Target, thiamine phosphate synthase from Mammaliicoccus: MIQLFIAVSPYKYLEHIDLDHYISISKEIDLLLLRVPMSRDSLCHSIEYLMDHGFPKNKLMIHSDTSLLELYDLSFIHFRENDAQAFLYKQNHAHISVSMSTHSSESIQQAQLHHLDFVFFGHIFESTSKEGYVPRTAEEIKRATSIDIPIFAIGGIDQHSLQFLPKGFQGICAISFFRDSSIKEIDSLRKVWNAYV

Starting design, a 91-residue minibinder: GLEELQAIVDPGEDTPEMQAFVAVTAESLELNDAAVANPSLTDDQKYDVIDELALKVEEHYEKVKEAKSGRKIMEVFFDRIGEFGDASPII

This is the structural model for those sequences.
């Protein structure tokens, strides 16, 4: 199955109202990454809530916690940029989809060399600029998308910015857009993807 | 600060558990601001500090999560934590 839209949860304790939102849009996204500052017990309750209320198990991604992935028999795990655990886990669990965050073509090349399944690459668009907090340049994006691994764009993506996304990405990731969007707004995003990307 | 968080607490919810939660949350916000501003820390190190603070706050939140004031204070905390935690260099 080819993934296009990956929702990333906000970095917060997720309440039922937050989880209900992701349940409501679950047919319109391909994956939900739970990257949250919650205890394992609280995250377990969130996962169980999602599954008990209709969120498809095969769309759940876990961040870094291999034991939790195995406890719920999940298929997708994501790691920080250049975390050696990503490479070791993939080497020993070829059937699990392992992905990694990246911010340079060098990191993407490492993911490709270690046979990871895909990467996030960012920061693509940004409304504010701070020193050390600069969106990827067009040249950086061109180098990144030349590497033979599926790449998902992240950073500043919504229906307005997506039309300016350079070619070469497999799909996109977003925190705010999927946190806030209805099914109708996600359908609009898909139309922009189909028309311009 | 502590005074701003205490002002959120409804008088009927100001139990010893709520007082402890307010105190730990206020301290954690100060430590978060200090870590974010610290030029000696990498982004990964800042992320690890913030994650540890959030777990500490959660430990106290579990005792007050049924109270409206408890949920309001968690919203304040995570609005502040999210300014860094959602930042693109981490994800």
């Amino acid at each position: 199955m080819i993934q296009l839209f990956i929702a990333v949860s906000p970095y917060k304790y997720l309440e039922h109202i937050d989880l209900d939102h992701y349940i409501s849009i679950s047919k319109e996204i391909d994956l939900l990454l739970l990257r949250v500052p919650m205890s394992r017990d609280s995250l377990c309750h969130s996962i169980e809530y999602l599954m008990d209320h209709g969120f498809p198990k095969n769309k759940l991604m876990i961040h870094s916690d291999t034991s939790l992935l195995e406890l719920y028999d999940l298929s997708f795990i994501h790691f920080r940029e250049n975390d050696a655990q990503a490479f070791l886990y993939k080497q020993n669990h070829a059937h699990i989809s392992v992905s990694m965050s990246t911010h340079s073509s060098e990191s993407i090349q490492q993911a490709q060399l270690h046979h990871l399944d895909f990467v996030f690459f960012g920061h693509i668009f940004e409304s504010t600029s701070k020193e050390g907090y600069v969106p990827r340049t067009a040249e950086e994006i061109k180098r990144a998308t030349s590497i033979d691994i599926p790449i998902f764009a992240i950073g500043g993506i919504d229906q307005h910015s997506l039309q300016f996304l350079p070619k070469g990405f497999q799909g996109i990731c977003a925190i705010s857009f999927f946190r806030d969007s209805s099914i109708k707004e996600i359908d609009s995003l898909r139309k922009v993807w189909n028309a311009y990307v | 600060g502590l005074e701003e968080l205490q002002a959120i607490v409804d008088p009927g919810e100001d139990t010893p558990e709520m007082q402890a939660f307010v105190a730990v949350t206020a301290e954690s916000l100060e430590l978060n601001d200090a870590a974010v501003a610290n030029p000696s820390l990498t982004d990964d190190q800042k992320y690890d500090v913030i994650d540890e603070l959030a777990l500490k706050v959660e430990e106290h939140y579990e005792k007050v999560k049924e109270a409206k004031s408890g949920r309001k204070i968690m919203e304040v905390f995570f609005d502040r934590i999210g300014e860094f935690g959602d930042a693109s260099p981490i994800i």

The site lay mostly on target loops, chiefly Tyr11 to Glu15 and Arg35 to Ser39, which offered aromatic and aliphatic surface mixed with polar groups. The binder met them with helices 3 and 4, while its C-terminal tail reached toward target His103 and Ile154. All structures were computed, as was the direction of every change in binding, and none was checked by experiment.

The first trial, Phe78Asn, was predicted to stabilize the complex greatly. On helix 4, the phenylalanine had rested against target Lys12, Tyr13 and Pro37. Asparagine stayed against Lys12 and formed a hydrogen bond to the backbone of Tyr13. Loops often leave backbone groups unpaired, so a small amide may have suited this spot better than a ring, although contacts also shifted elsewhere. This variant became the incumbent, the design on which further mutations were made.

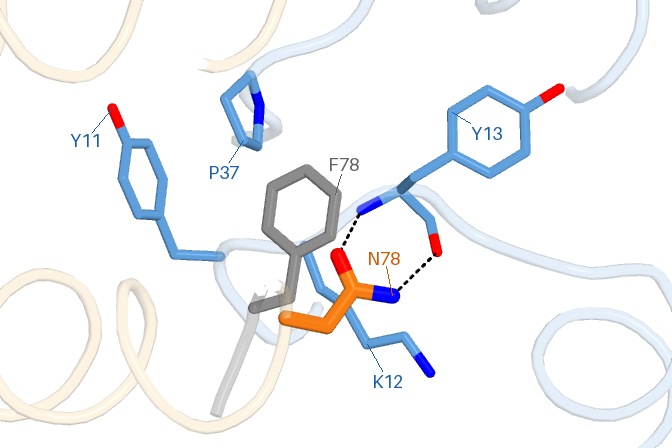
Phe78Asn, with the old side chain in gray, the new one in orange, and target Tyr11, Lys12, Tyr13 and Pro37 in blue. The close-ups each come from a single predicted structure, whose polar contacts are dashed; the description keeps to bonds found in a majority of the models.

Asp51Tyr+Ile90Asn was predicted to be helpful, and both mutations were carried forward. On helix 3, Asp51 had made a hydrogen bond to target Tyr11 and a salt bridge to target Arg80. Tyrosine instead lay against target Pro37, a good partner for an aromatic ring, and hydrogen-bonded to the backbone of Met38. In the tail, Ile90 had only grazed the target, and asparagine found no lasting partner. The contacts pointed to position 51, but neither mutation was tested alone.

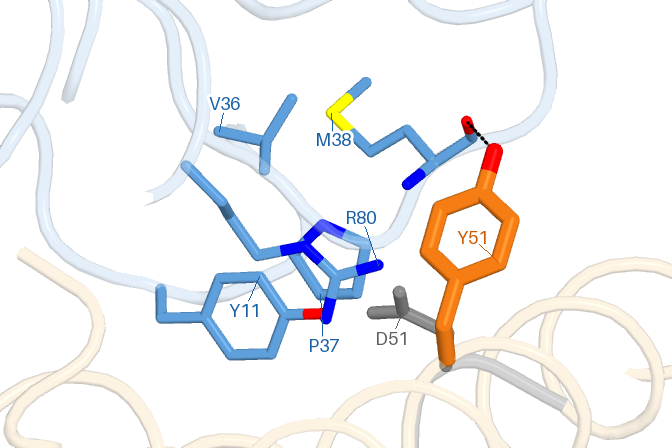
Asp51Tyr beside target Tyr11, Pro37, Met38 and Arg80.

With Ile50Phe, the design was less likely to bind, by the model, and the incumbent stayed. Both side chains at this helix 3 position merely brushed target Tyr11. Elsewhere, binder Asp44 lost its backbone hydrogen bond to target Arg80 while other residues gained packing, so the contacts gave no clear explanation.

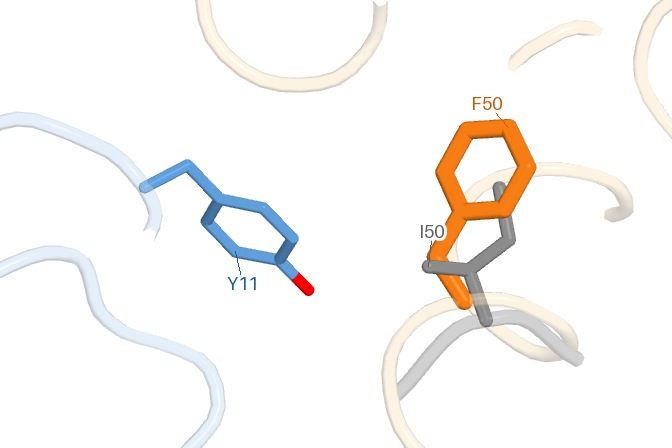
Ile50Phe next to target Tyr11.

Lys65Met+Asp86Leu was predicted to be severely damaging and was dropped. Lys65, in the loop after helix 3, had hydrogen-bonded to target Tyr13. Asp86, on helix 4, had bonded to the backbone of target Tyr11 and touched Ile175. Neither hydrophobic replacement could be expected to keep those bonds, but the variant could not be placed reliably on the target, and the blame could not be divided.

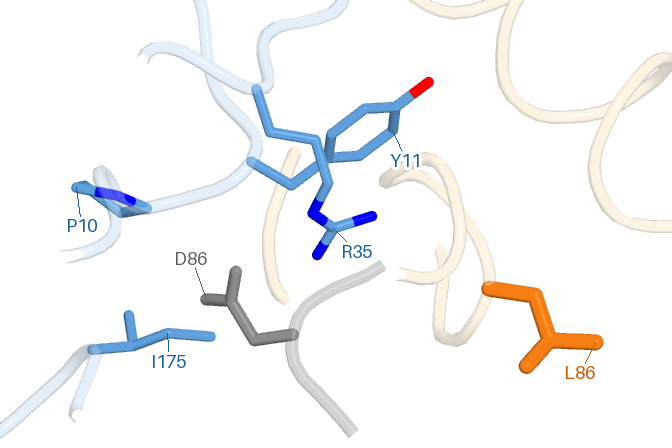
Asp86Leu laid onto the incumbent's pose, with target Pro10, Tyr11, Arg35 and Ile175.

In the tail, Pro89Ser was predicted to be harmless, though no improvement, and was not kept. Proline had made only glancing contact with target His103, whereas serine lay against target Tyr133 and hydrogen-bonded to it. A new bond from a presumably mobile tail may have been worth little more than the bond to water it replaced.

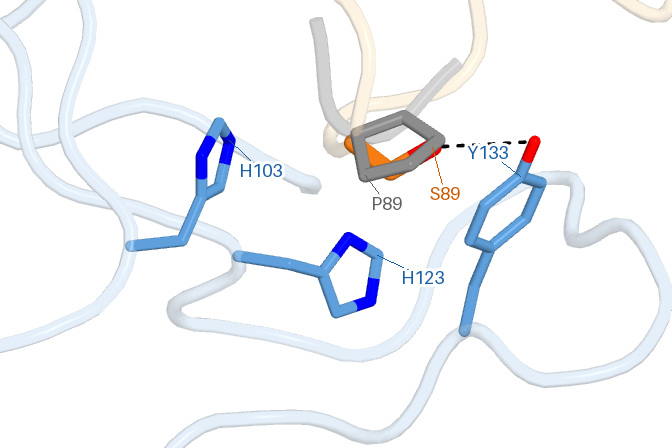
Pro89Ser among target His103, His123 and Tyr133.

Glu58Met was predicted to destabilize the complex and was set aside. From helix 3, glutamate had hydrogen-bonded to the backbone of target Ser39 and to the hydroxyls of Ser39 and Ser42. Methionine offered only packing, against target Tyr13, Pro37 and Met38, and binder Tyr51 lost its bond to the Met38 backbone. Nonpolar contact apparently could not replace a carboxylate facing this cluster of hydrogen-bond donors.

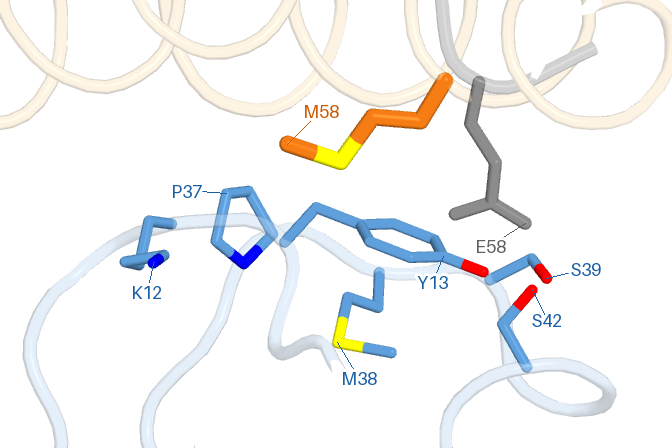
Glu58Met with target Tyr13, Pro37, Met38, Ser39 and Ser42.

Leu2Glu+Tyr47Asp left the design far less likely to bind, by the model, and was discarded. Leu2, on helix 1, had no persistent contact with the target. Tyr47, on helix 3, had leaned on target Tyr11 and Arg80 and hydrogen-bonded to Arg35. No dependable arrangement emerged for the variant. Trading a broad ring for a short, charged group plausibly removed useful packing, though an effect of Leu2Glu on the binder's fold could not be excluded.

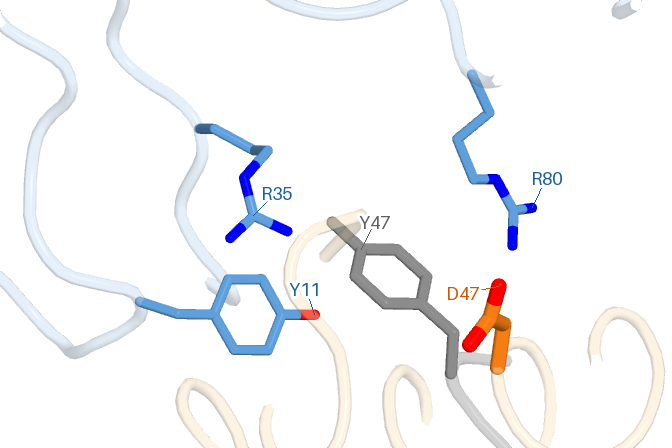
Tyr47Asp superimposed on the incumbent's pose, near target Tyr11, Arg35 and Arg80.

The next trial, Ile81Pro, was predicted to be very harmful, and the incumbent stood. Isoleucine had sat against target Pro37, and with proline the binder's placement became uncertain. Proline lacks the backbone hydrogen that a helix needs, so it probably distorted helix 4, which also presented binder Asn78, Gly85 and Asp86 to the target.

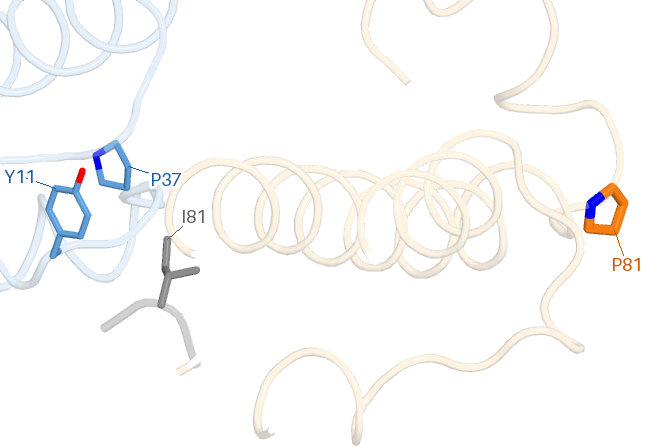
Ile81Pro laid onto the incumbent's pose, beside target Tyr11 and Pro37.

Ala54Lys was predicted to destabilize the complex sharply and was rejected. The alanine methyl on helix 3 had nestled against target Pro37. The variant yielded no trustworthy structure of the complex, but a reasonable inference was that a long, charged side chain had no room where the helix approached the target so closely.

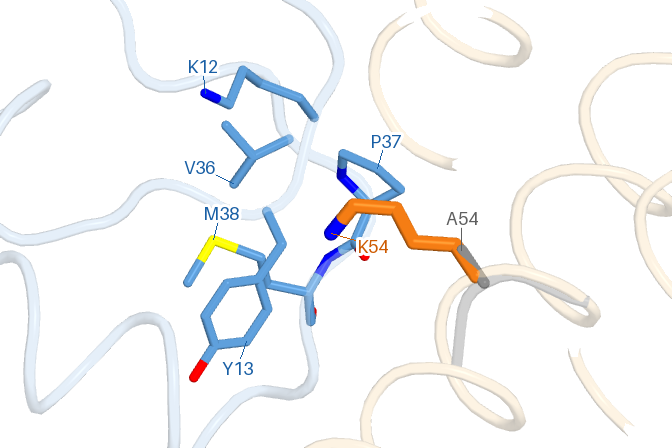
Ala54Lys overlaid on the incumbent's pose, with target Tyr13, Val36, Pro37 and Met38.

Ala54Phe+Lys65Met was predicted to be highly damaging and went no further. It replaced both the methyl facing target Pro37 and the amine bonded to target Tyr13, and how the variant would sit was unresolved. Phenylalanine is uncharged, so crowding was the simplest reason fitting both replacements of Ala54. However, Lys65Met was never tried alone and could have contributed here, as it could have alongside Asp86Leu.

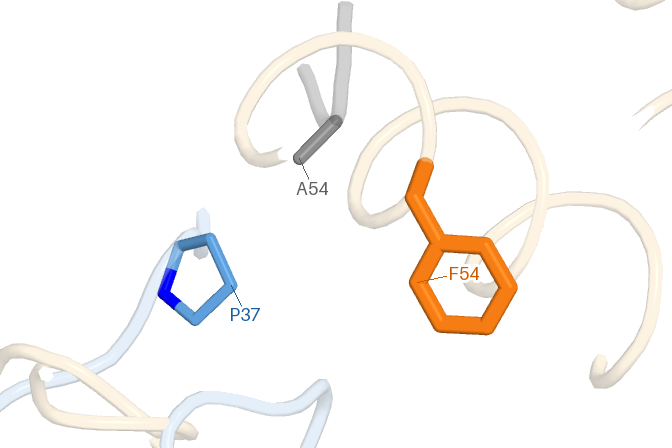
Ala54Phe placed on the incumbent's pose, next to target Pro37.

Asp44Asn+Asn78Tyr was predicted to be harmful and was not adopted. On helix 3, Asp44 had held target Arg80 through a salt bridge and a backbone hydrogen bond, while the neutral asparagine hardly reached it. Tyrosine at 78 covered target Lys12, Tyr13 and Pro37, as the original phenylalanine had, and gave up the bond to the Tyr13 backbone. This agreed with a preference for an amide at 78, although either mutation could have been responsible.

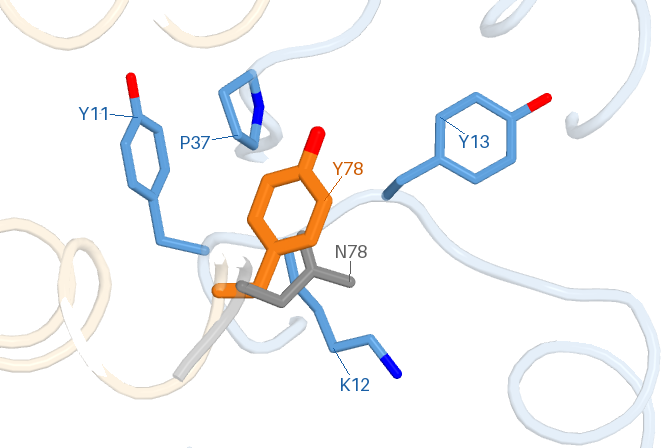
Asn78Tyr with target Tyr11, Lys12, Tyr13 and Pro37.

By the model, Glu62Asn+Gly82Met was about as likely to bind as the incumbent, which was retained. Glu62, on helix 3, had hydrogen-bonded to target Tyr13 and Ser42, but the shorter asparagine only skimmed Tyr13. On helix 4, methionine settled against target Tyr11 and Lys12, where glycine had scarcely made contact. A loss and a gain may have cancelled, or both may have mattered little.

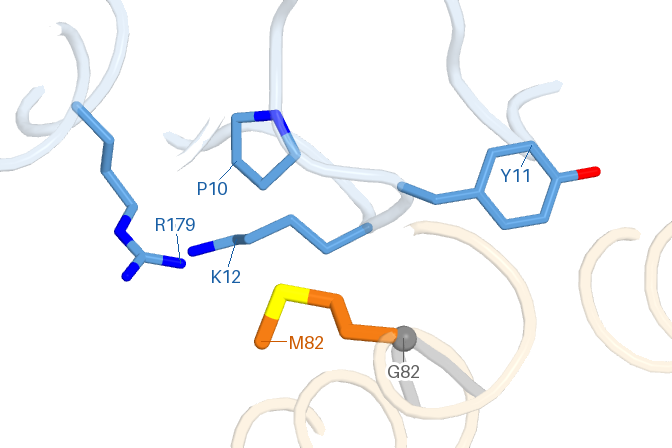
Gly82Met near target Pro10, Tyr11, Lys12 and Arg179.

Ile91Ser was predicted to be tolerated, without displacing the incumbent. The terminal isoleucine had lain among target Val8, Arg35, Phe120 and Ile154. Serine moved against target Arg80 and made a backbone hydrogen bond to target His63, while binder Pro89 and Asn90 picked up target Ile154 and His103, respectively. Binder Asp44 and Tyr47 both let go of Arg80. The tail seemed able to rearrange and exchange one set of contacts for another.

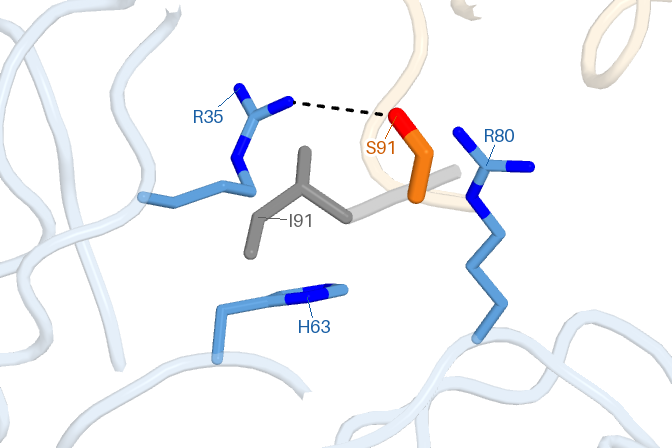
Ile91Ser, with the old binder laid onto the new pose, beside target Arg35, His63 and Arg80.

Tyr47Met+Asn78Gln was predicted neither to stabilize nor to destabilize the complex appreciably, and was not carried forward. Methionine preserved the packing against target Tyr11 but not the contacts with Arg35 and Arg80, and binder Asp44 again parted from Arg80. Glutamine touched target Lys12 and Tyr13 and kept the bond to the Tyr13 backbone. Each replacement may thus have retained what mattered most: nonpolar bulk at 47 and an amide at 78.

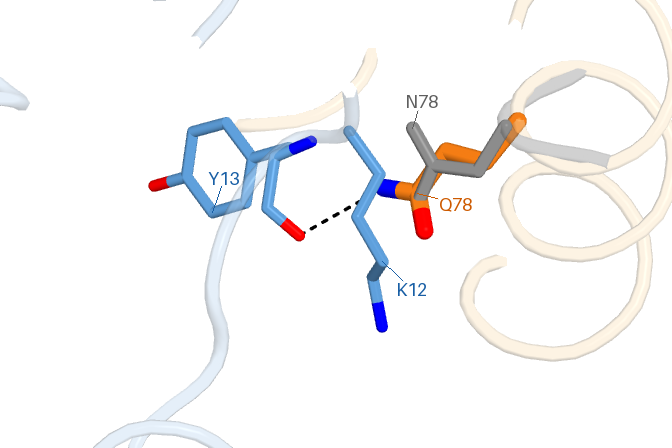
Asn78Gln alongside target Lys12 and Tyr13.

Glu58Asp was predicted to be harmless but brought no advantage, so the incumbent remained. Despite its shorter reach, aspartate kept the hydrogen bonds to target Ser39, its backbone and Ser42. Binder Tyr51 lost its bond to the backbone of target Met38, just as with Glu58Met. That suggested methionine's penalty had come mainly from removing the carboxylate.

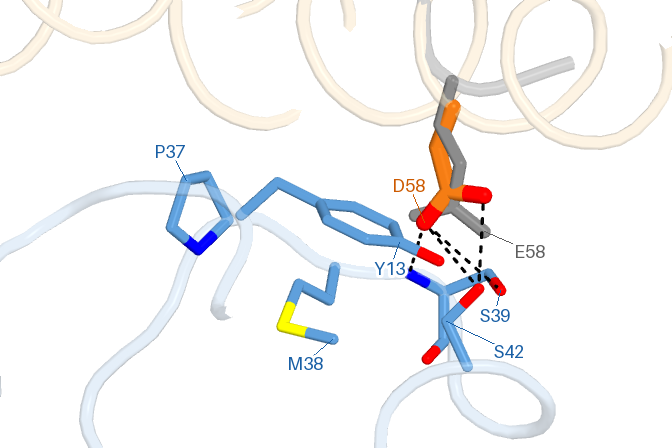
Glu58Asp with target Tyr13, Met38, Ser39 and Ser42.

The best design overall came from the second trial and carried Asp51Tyr+Phe78Asn+Ile90Asn. Its interface was predicted with confidence, and by the model it was far more likely to bind than the start.

Final sequence: GLEELQAIVDPGEDTPEMQAFVAVTAESLELNDAAVANPSLTDDQKYDVIYELALKVEEHYEKVKEAKSGRKIMEVFNDRIGEFGDASPNI

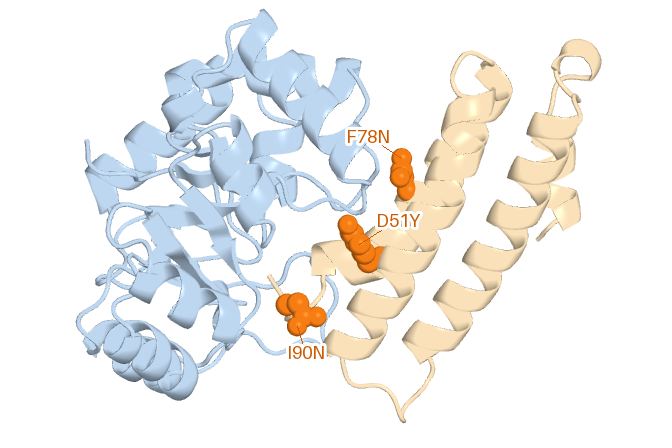
The whole final complex, with the target in pale blue, the binder in pale orange and the side chains that differ from the start as orange spheres.

On this target, the predictions favored a binder that paired polar side chains with the loop backbones while packing closely around target Tyr11, Tyr13 and Pro37. The firmest evidence was for an amide at binder position 78, bonded to the Tyr13 backbone, and a carboxylate of either length at 58, facing target Ser39 and Ser42. Around Pro37, they favored a small residue at binder position 54 and a helix-compatible one such as isoleucine at 81. Support for tyrosine at 51, a sizeable hydrophobic side chain at 47, and keeping binder Lys65 and Asp86 came only from paired mutations.

The predictions argued against bulk at binder position 54, proline within helix 4, a ring at 78, methionine at 58, phenylalanine at 50 and, less certainly, aspartate at 47. The tail, the pair at 62 and 82, and the salt bridge from binder Asp44 to target Arg80 appeared more forgiving, since each could be altered with little net change in predicted binding.